# Tuning a nanobody against a cupin barrel protein

The target is a Cupin 2 conserved barrel domain-containing protein from Mycosphaerellales.

Target sequence: MSHYITTHDAKGQSVYSNKTPTEPHTHLIPGGTLEILYSSHQFPPSLSTEADIDQYAHDRTHIMEGGICPPHGTAAAIVSFEPNAASVWHRTMSLDVMVILEGVTEAHLEGGEVRILKAGDSMVQRGTMHLWKNVTPGDGWAKAVAFASAIQQPFEIAGKTLGTEFKM

Starting nanobody, numbered sequentially along its chain: QLQLVETGGGLVKPGGSLRLSCVVSGFDVRNFHMAWVRQAPGKELEWVSDIKTDDGTIYYADSVKGRFTISTDNAKNTLYLQMSSLKPEDTAVYYCARIDEFFAGAEFYWGQGTQVTVSS

Predicted structure:
């Protein structure tokens, strides 16, 4: 998979950046792989210098540091799911937009509701406890792109303060 | 070699206080999302509190909010849980954890746990 970043030269003309490889870094994770496409540590991002590219050049190979979504910023990633893989139940403190690129997935919510997503389908997770499951026929892989934005905290729902949580 | 070692548990009367410590080696506690998780007898794991590295954002479960305080001492590479106004319901094994979160799941690195018993 190819990955390109655009920037400006000294004359202010649009060019391609050479600060990062043209292939994303692939992280092996439980149940699949993760590739960070971009990360920004502030919103709105400042693009008048290349400080954002320099930060991404670090983040792309250091996902274990600082988590997935910067606390005042954004992240974008490709997630690939092994055949029959299921995530743990989890909540992330972010607004996530996820689009299925290939395969078939189930998205499960706490009340027992399930939605099936195929290529081209999308989901917005609004800090909800959820579980993803790859249900692609024929022991196939599934793949999605995810965009995460930090949310304001405290995050209060129905009189409770919610935070990062996993059900193990 | 990555290690998390919890200490500071014990027997305490209701209303008492304890400070749990988690000494970390093999990584810098300030660079990772760290948590306290507990398991009461016969119960599932319960998320107690966590602290995020980049902005120091802290979360507390509603059951402990106002009574427990999470903190770090980066010079000693140590995570703390200060517990006060302890209740019998706080009786559990308390684990220190490092959390590596991914969109498709998470990986957890645990200590051995330390027992906290709150009883008359």
């Amino acid at each position: 998979m190819s990955h390109y970043i655009t920037t400006h030269d000294a004359k202010g003309q649009s060019v391609y950046s050479n600060k990062t490889p043209t292939e994303p870094h692939t992280h092996l994770i439980p149940g699949g792989t993760l590739e960070i496409l971009y990360s920004s540590h502030q919103f709105p991002p400042s693009l008048s210098t290349e400080a954002d590219i320099d930060q991404y050049a670090h983040d792309r190979t250091h996902i274990m540091e600082g988590g997935i979504c910067p606390p005042h910023g954004t992240a974008a990633a490709i997630v690939s799911f092994e055949p029959n893989a299921a995530s743990v139940w989890h909540r992330t403190m972010s607004l996530d937009v996820m689009v299925i690129l290939e395969g078939v997935t189930e998205a499960h919510l706490e009340g027992g509701e399930v939605r099936i997503l195929k290529a081209g389908d999308s989901m917005v997770q609004r800090g909800t406890m959820h579980l993803w499951k790859n249900v692609t026929p024929g022991d196939g892989w599934a793949k999605a792109v995810a965009f995460a934005s930090a949310i304001q905290q405290p995050f209060e729902i129905a009189g409770k303060t919610l935070g990062t949580e996993f059900k193990m | 070699q990555l290690q998390l070692v919890e200490t500071g548990g014990g027997l305490v009367k209701p209303g008492g206080s304890l400070r749990l410590s988690c000494v970390v080696s093999g990584f810098d506690v300030r660079n990772f999302h760290m948590a306290w998780v507990r398991q009461a007898p016969g119960k599932e794991l319960e998320w107690v509190s966590d602290i995020k590295t980049d902005d120091g954002t802290i979360y507390y479960a509603d059951s402990v909010k106002g009574r427990f305080t999470i903190s770090t001492d980066n010079a000693k590479n140590t995570l703390y849980l200060q517990m006060s106004s302890l209740k019998p319901e706080d009786t559990a094994v308390y684990y220190c954890a490092r959390i590596d979160e991914f969109f498709a799941g998470a990986e957890f690195y645990w200590g051995q746990g330390t027992q906290v018993t709150v009883s008359s």

Every structure and binding effect described here is a computational prediction, not a measurement.

## 1. D55Y and A104I

Predicted affinity improves greatly over the starting design. In the binder's CDR2 loop, D55 touches only target P71, whereas Y55 also reaches H41, G66 and P70. In CDR3, I104 keeps the alanine's contact with target F81 and adds I29 and V79.

Both larger side chains plausibly fill unused space, though neither can be credited alone. Both enter the parent sequence, the running best on which later candidates are built.

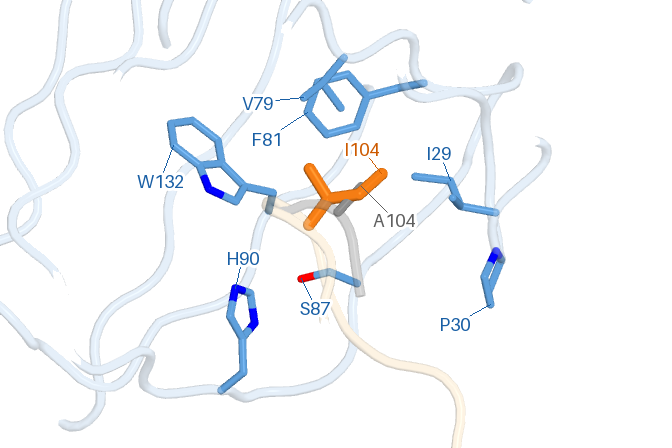
A104I near target I29, V79 and F81, with the old side chain gray, the new one orange and target residues blue. Only one of the repeated predictions is pictured each time, with dashes for its possible hydrogen bonds; the text follows the consensus of the predictions, so the two can differ.

## 2. G105F

I'd call G105F neutral for predicted binding. The CDR3 glycine only grazes the target, while phenylalanine lies against a patch including target I29, P30, V79 and F81. Contacts shift elsewhere, with binder Y55 leaving target H41, so gains and losses may cancel. The parent sequence keeps G105.

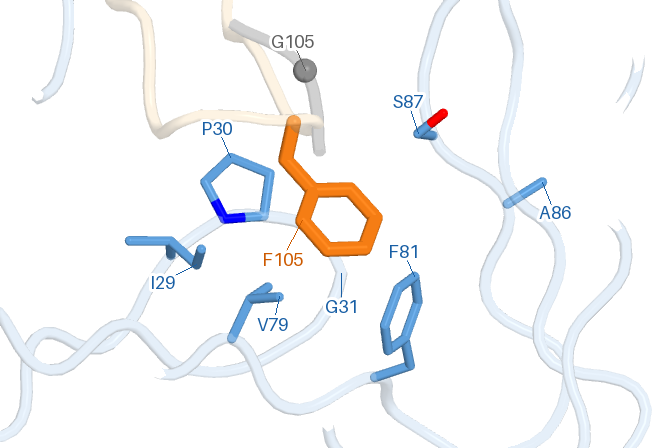
G105F among target I29, P30, V79 and F81.

## 3. Y55L and F108Y

This candidate is predicted to lose much of its affinity. In the parent sequence, Y55 covers the patch around target P71, and F108 rests on target F166 and M168. The candidate cannot be placed reliably on the target, so its contacts are unknown and neither substitution can be blamed alone. Both are dropped.

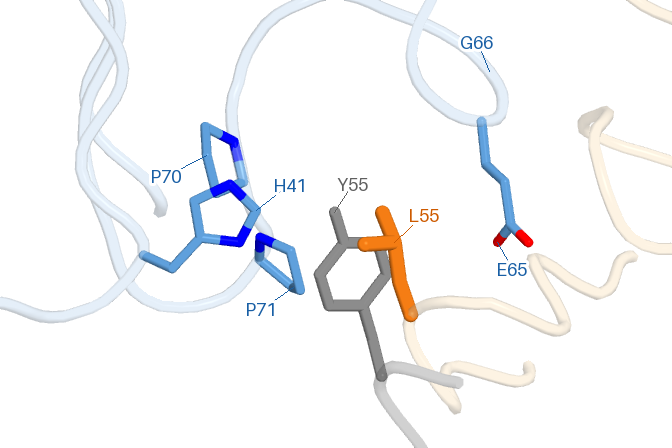
Y55L with target H41, G66, P70 and P71.

## 4. E107R

The prediction classes E107R as affinity-enhancing. Both side chains at this CDR3 position touch target P30, but arginine adds a hydrogen bond to the backbone of target L28. Unlike glutamate, its side chain can donate to a backbone carbonyl, which may explain the gain. The backbone of binder Y55 also gains a hydrogen bond to target H72. R107 joins the parent sequence.

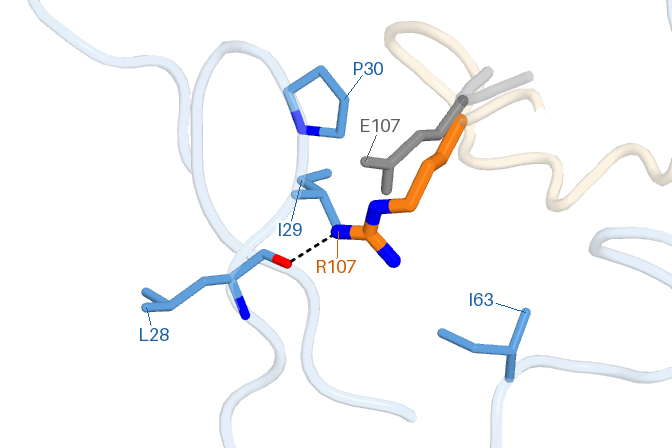
E107R beside target L28, I29 and P30.

## 5. G105F with R107 present

In this model, G105F now appears to leave the binder worse at binding the target. Phenylalanine again replaces glycine's glancing contacts with packing around target I29 and F81. However, binder W47 loses its hydrogen bond to the target F166 backbone, and binder D54 comes close to the like-charged target E65. In neither background does the added bulk pay, perhaps because it displaces other contacts. G105 stays.

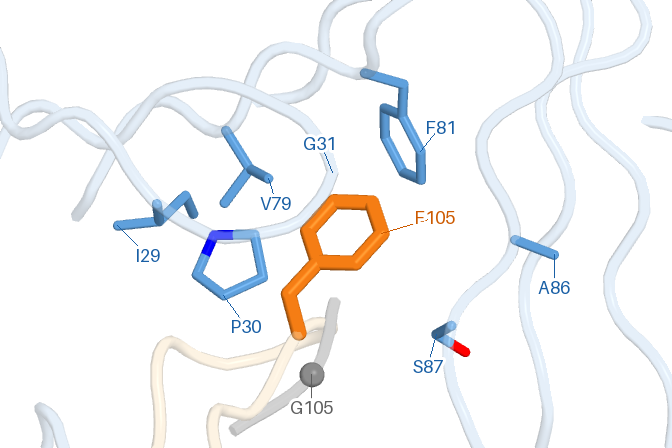
G105F near target I29, G31, F81 and S87.

## 6. E101I

Bearing E101I, the binder is predicted to bind far less strongly. This CDR3 residue trades contact with target G67 for contact with F166. Isoleucine against an aromatic ring looks reasonable, but binder W47 and K52 lose their hydrogen bonds to the target backbone at F166 and G66, respectively. The substitution is rejected.

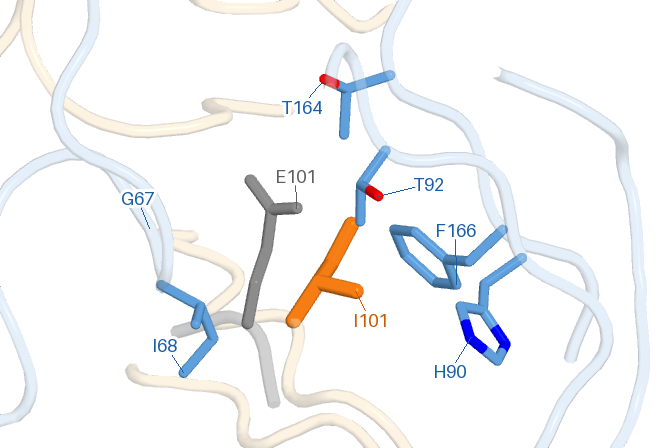
E101I with target G67, T92 and F166.

## 7. F108I

With F108I, computed affinity improves over the parent sequence. At the end of CDR3, isoleucine meets target F166 and M168 just as phenylalanine does, while binder W110 loses contact with M168. The smaller, branched side chain may fit more comfortably, but the contacts alone do not explain the gain. I108 is carried forward.

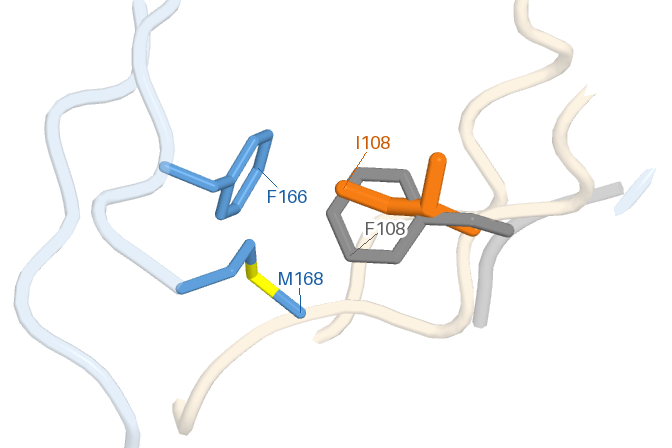
F108I against target F166 and M168.

## 8. D50T

I'd call D50T a heavy loser in predicted binding. Aspartate and threonine at this CDR2 position both merely brush target T164. Elsewhere, binder H33 leaves T164 and binder R107 loses its bond to target L28, although other hydrogen bonds form. The aspartate may support the binding surface indirectly, and it is retained.

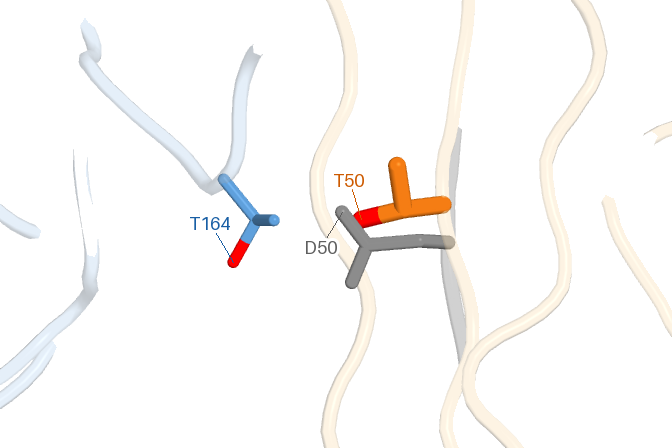
D50T beside target T164.

## 9. E101I with I108 present

The E101I variant again suffers a large loss of predicted affinity. In the current parent sequence, E101 rests on target F166, whereas isoleucine only skims I68, T92, T164 and F166. Since isoleucine fares badly with or without firm F166 contact, glutamate's charge or flexibility may be what matters. E101 stays.

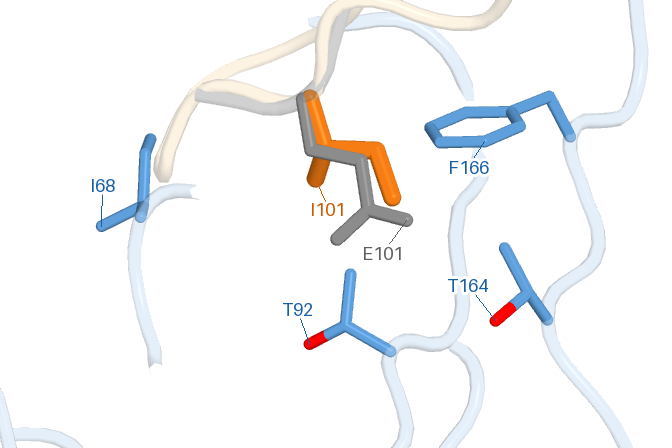
E101I among target I68, T92, T164 and F166.

## 10. F103K

F103K is classed as affinity-reducing in the prediction. F103, in CDR3, occupies a largely hydrophobic pocket formed by target L34, I68, A77, V79, D96, A146 and A148. Lysine keeps the I68 contact, makes a salt bridge with D96 and hydrogen-bonds to target S94, but gives up the remaining packing. The polar bonds apparently cannot repay the lost ring and the cost of burying a charge. F103 is kept.

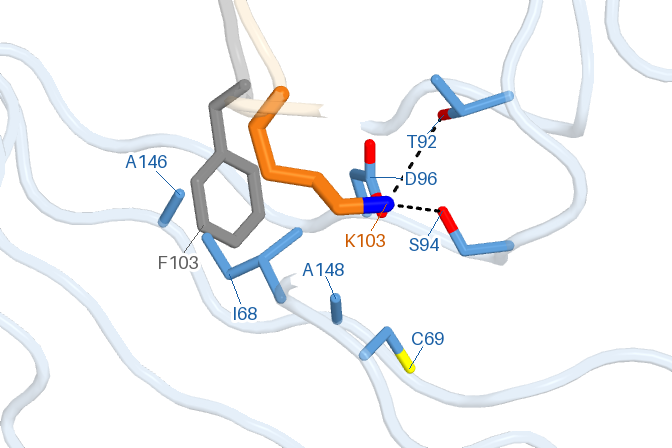
F103K with target I68, S94, D96, A146 and A148.

## 11. D100Q

In this model, D100Q appears to leave binding no better or worse. Either side chain at this CDR3 position lies against target M64, suggesting that the contact does not need a negative charge. The parent sequence is unchanged.

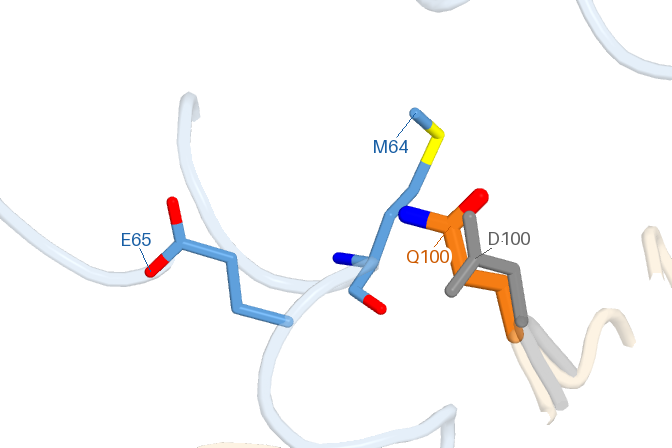
D100Q beside target M64 and E65.

## 12. K52T

Bearing K52T, the binder is expected to bind with about the same strength. The CDR2 lysine now makes only marginal contact with target C69 and P71, and threonine just reaches P71. This position seems to contribute little in the parent sequence, which keeps K52.

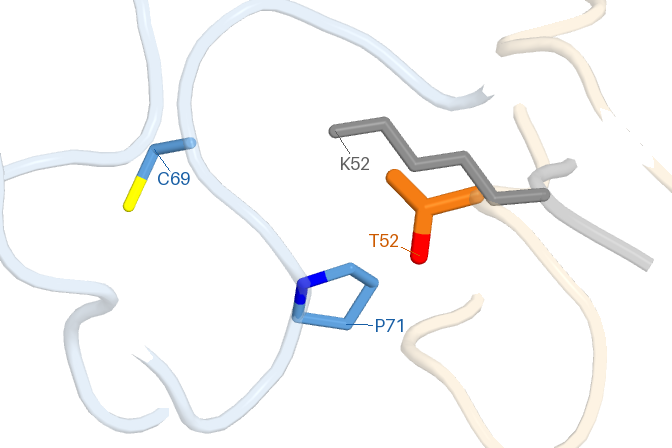
K52T near target C69 and P71.

## 13. Y59A

With Y59A, predicted affinity declines steeply from the parent sequence. The CDR2 tyrosine lies along target T161, L162 and G163, while alanine makes no lasting contact. Binder D54 also approaches the like-charged target E65. The broad ring probably helps hold this target loop, and Y59 is retained.

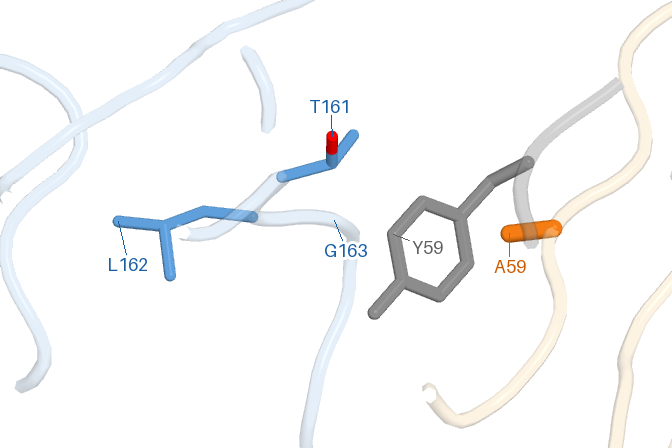
Y59A alongside target T161, L162 and G163.

## 14. F102E

I'd call F102E a loser for predicted binding, by a wide margin. In CDR3, F102 spans target I29, P30 and M64. Glutamate loses P30 and sets a charge against nonpolar side chains, which is probably costly. Binder R107 also loses its bond to target L28. The candidate is discarded.

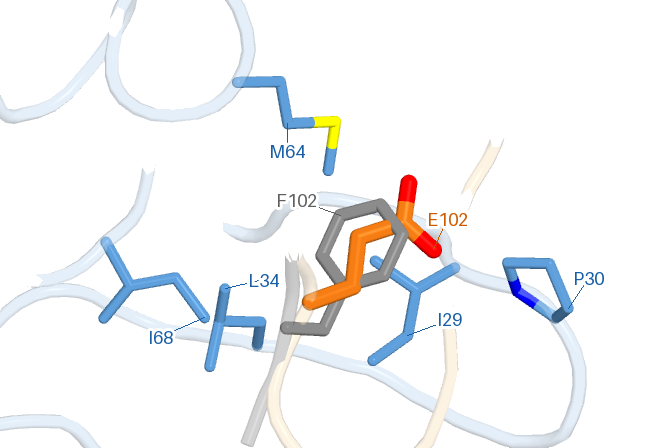
F102E among target I29, P30 and M64.

## 15. R98F

The R98F variant is predicted to lose a great deal of affinity. R98, at the base of CDR3, has no persistent target contact, and the candidate yields no trustworthy bound arrangement, so contacts cannot explain the result. An arginine here often supports CDR3's shape, which may be its role in this binder. R98 stays.

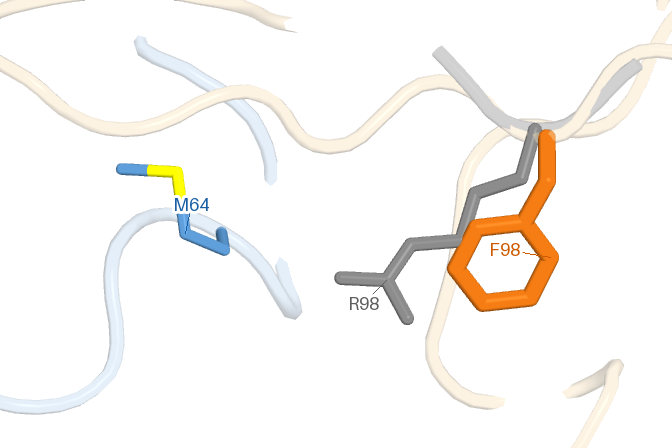
R98F near target M64, with the candidate laid onto the parent sequence's pose.

## 16. I104P and G105A

The prediction classes this pair as strongly affinity-reducing. In the parent sequence, I104 nestles against target I29, V79 and F81, while G105 makes only light contact. The candidate's placement is too uncertain to interpret. Proline restricts the backbone and alanine lacks glycine's freedom, so either could distort CDR3. Neither is adopted.

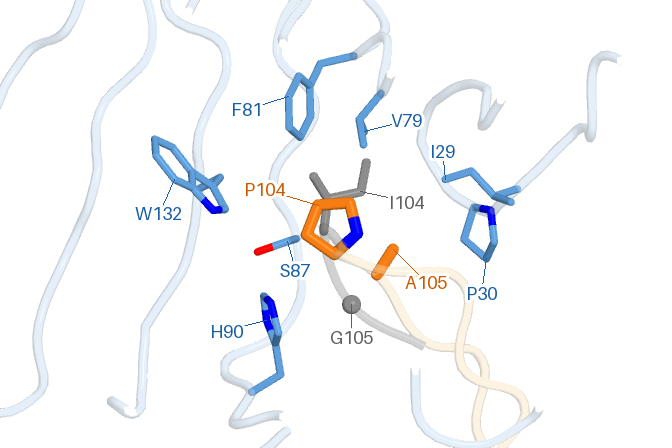
I104P and G105A with target I29, V79, F81, S87 and H90.

## 17. F102I

In this model, F102I appears to leave the binder far worse at binding. Isoleucine keeps target I29 and P30 but misses M64, and binder F103 loses contact with target D96. Together with F102E, this suggests that the site needs the ring's reach and shape as well as nonpolar character. F102 is retained.

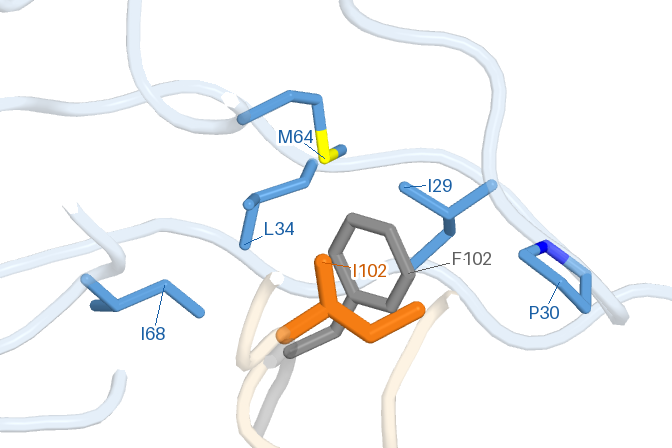
F102I near target I29, P30 and M64.

## 18. D50L

Bearing D50L, the binder is predicted to bind much less strongly. Leucine makes firmer contact with target T164 than aspartate does, so the contacts do not account for the loss. As threonine also fares badly, the carboxylate may serve a structural role within the binder. D50 stays.

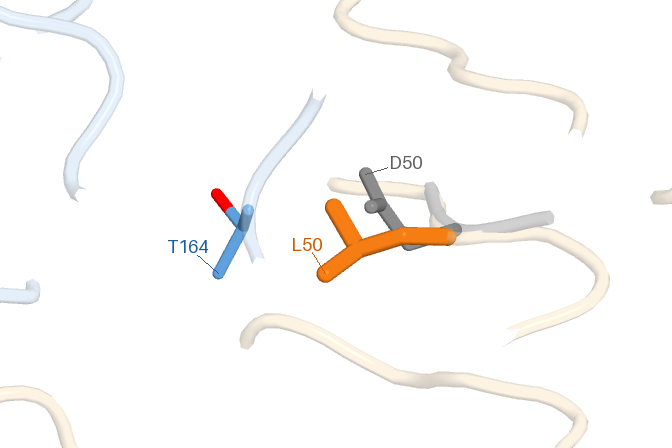
D50L beside target T164.

## The final design

The best design is candidate 7, carrying D55Y, A104I, E107R and F108I. Its predicted binding is far better than that of the starting nanobody, and its interface is modelled with moderate confidence.

Final sequence: QLQLVETGGGLVKPGGSLRLSCVVSGFDVRNFHMAWVRQAPGKELEWVSDIKTDYGTIYYADSVKGRFTISTDNAKNTLYLQMSSLKPEDTAVYYCARIDEFFIGARIYWGQGTQVTVSS

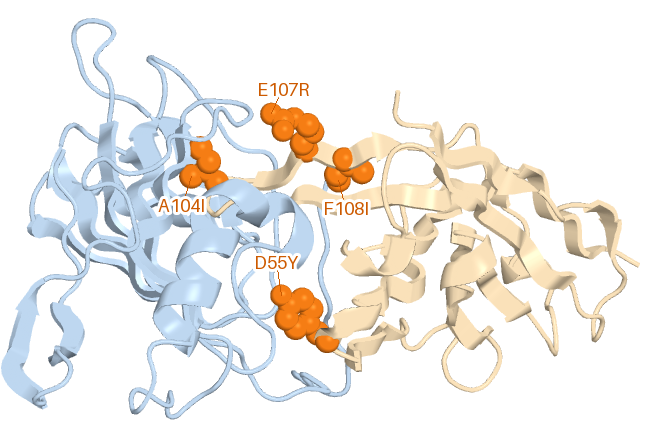
The whole final complex, with the target pale blue, the binder pale orange and side chains that differ from the start as orange spheres.

## What this target wants from a binder

The predictions favor a hydrophobic CDR3 tip: phenylalanine at 102 across target I29, P30 and M64, and phenylalanine at 103 in the pocket around target V79 and A146. Isoleucine at 104, against target F81, and tyrosine at 55, near target P71, are favored as a pair. At 107, arginine is preferred to glutamate, probably as a donor to the target L28 backbone.

The target loop from T161 to M168 offers another surface. Here the predictions favor tyrosine at binder position 59 and branched, nonpolar isoleucine at 108, with further contacts from framework residues W47, D62 and K65.

They also favor keeping binder D50, R98 and E101, despite modest or absent target contacts, and leaving glycine at 105. Positions 52 and 100 tolerate the polar substitutions tried. For predicted affinity, avoid charges at 102 and 103, avoid removing the rings at 59 and 102, and do not assume that added contact means tighter binding.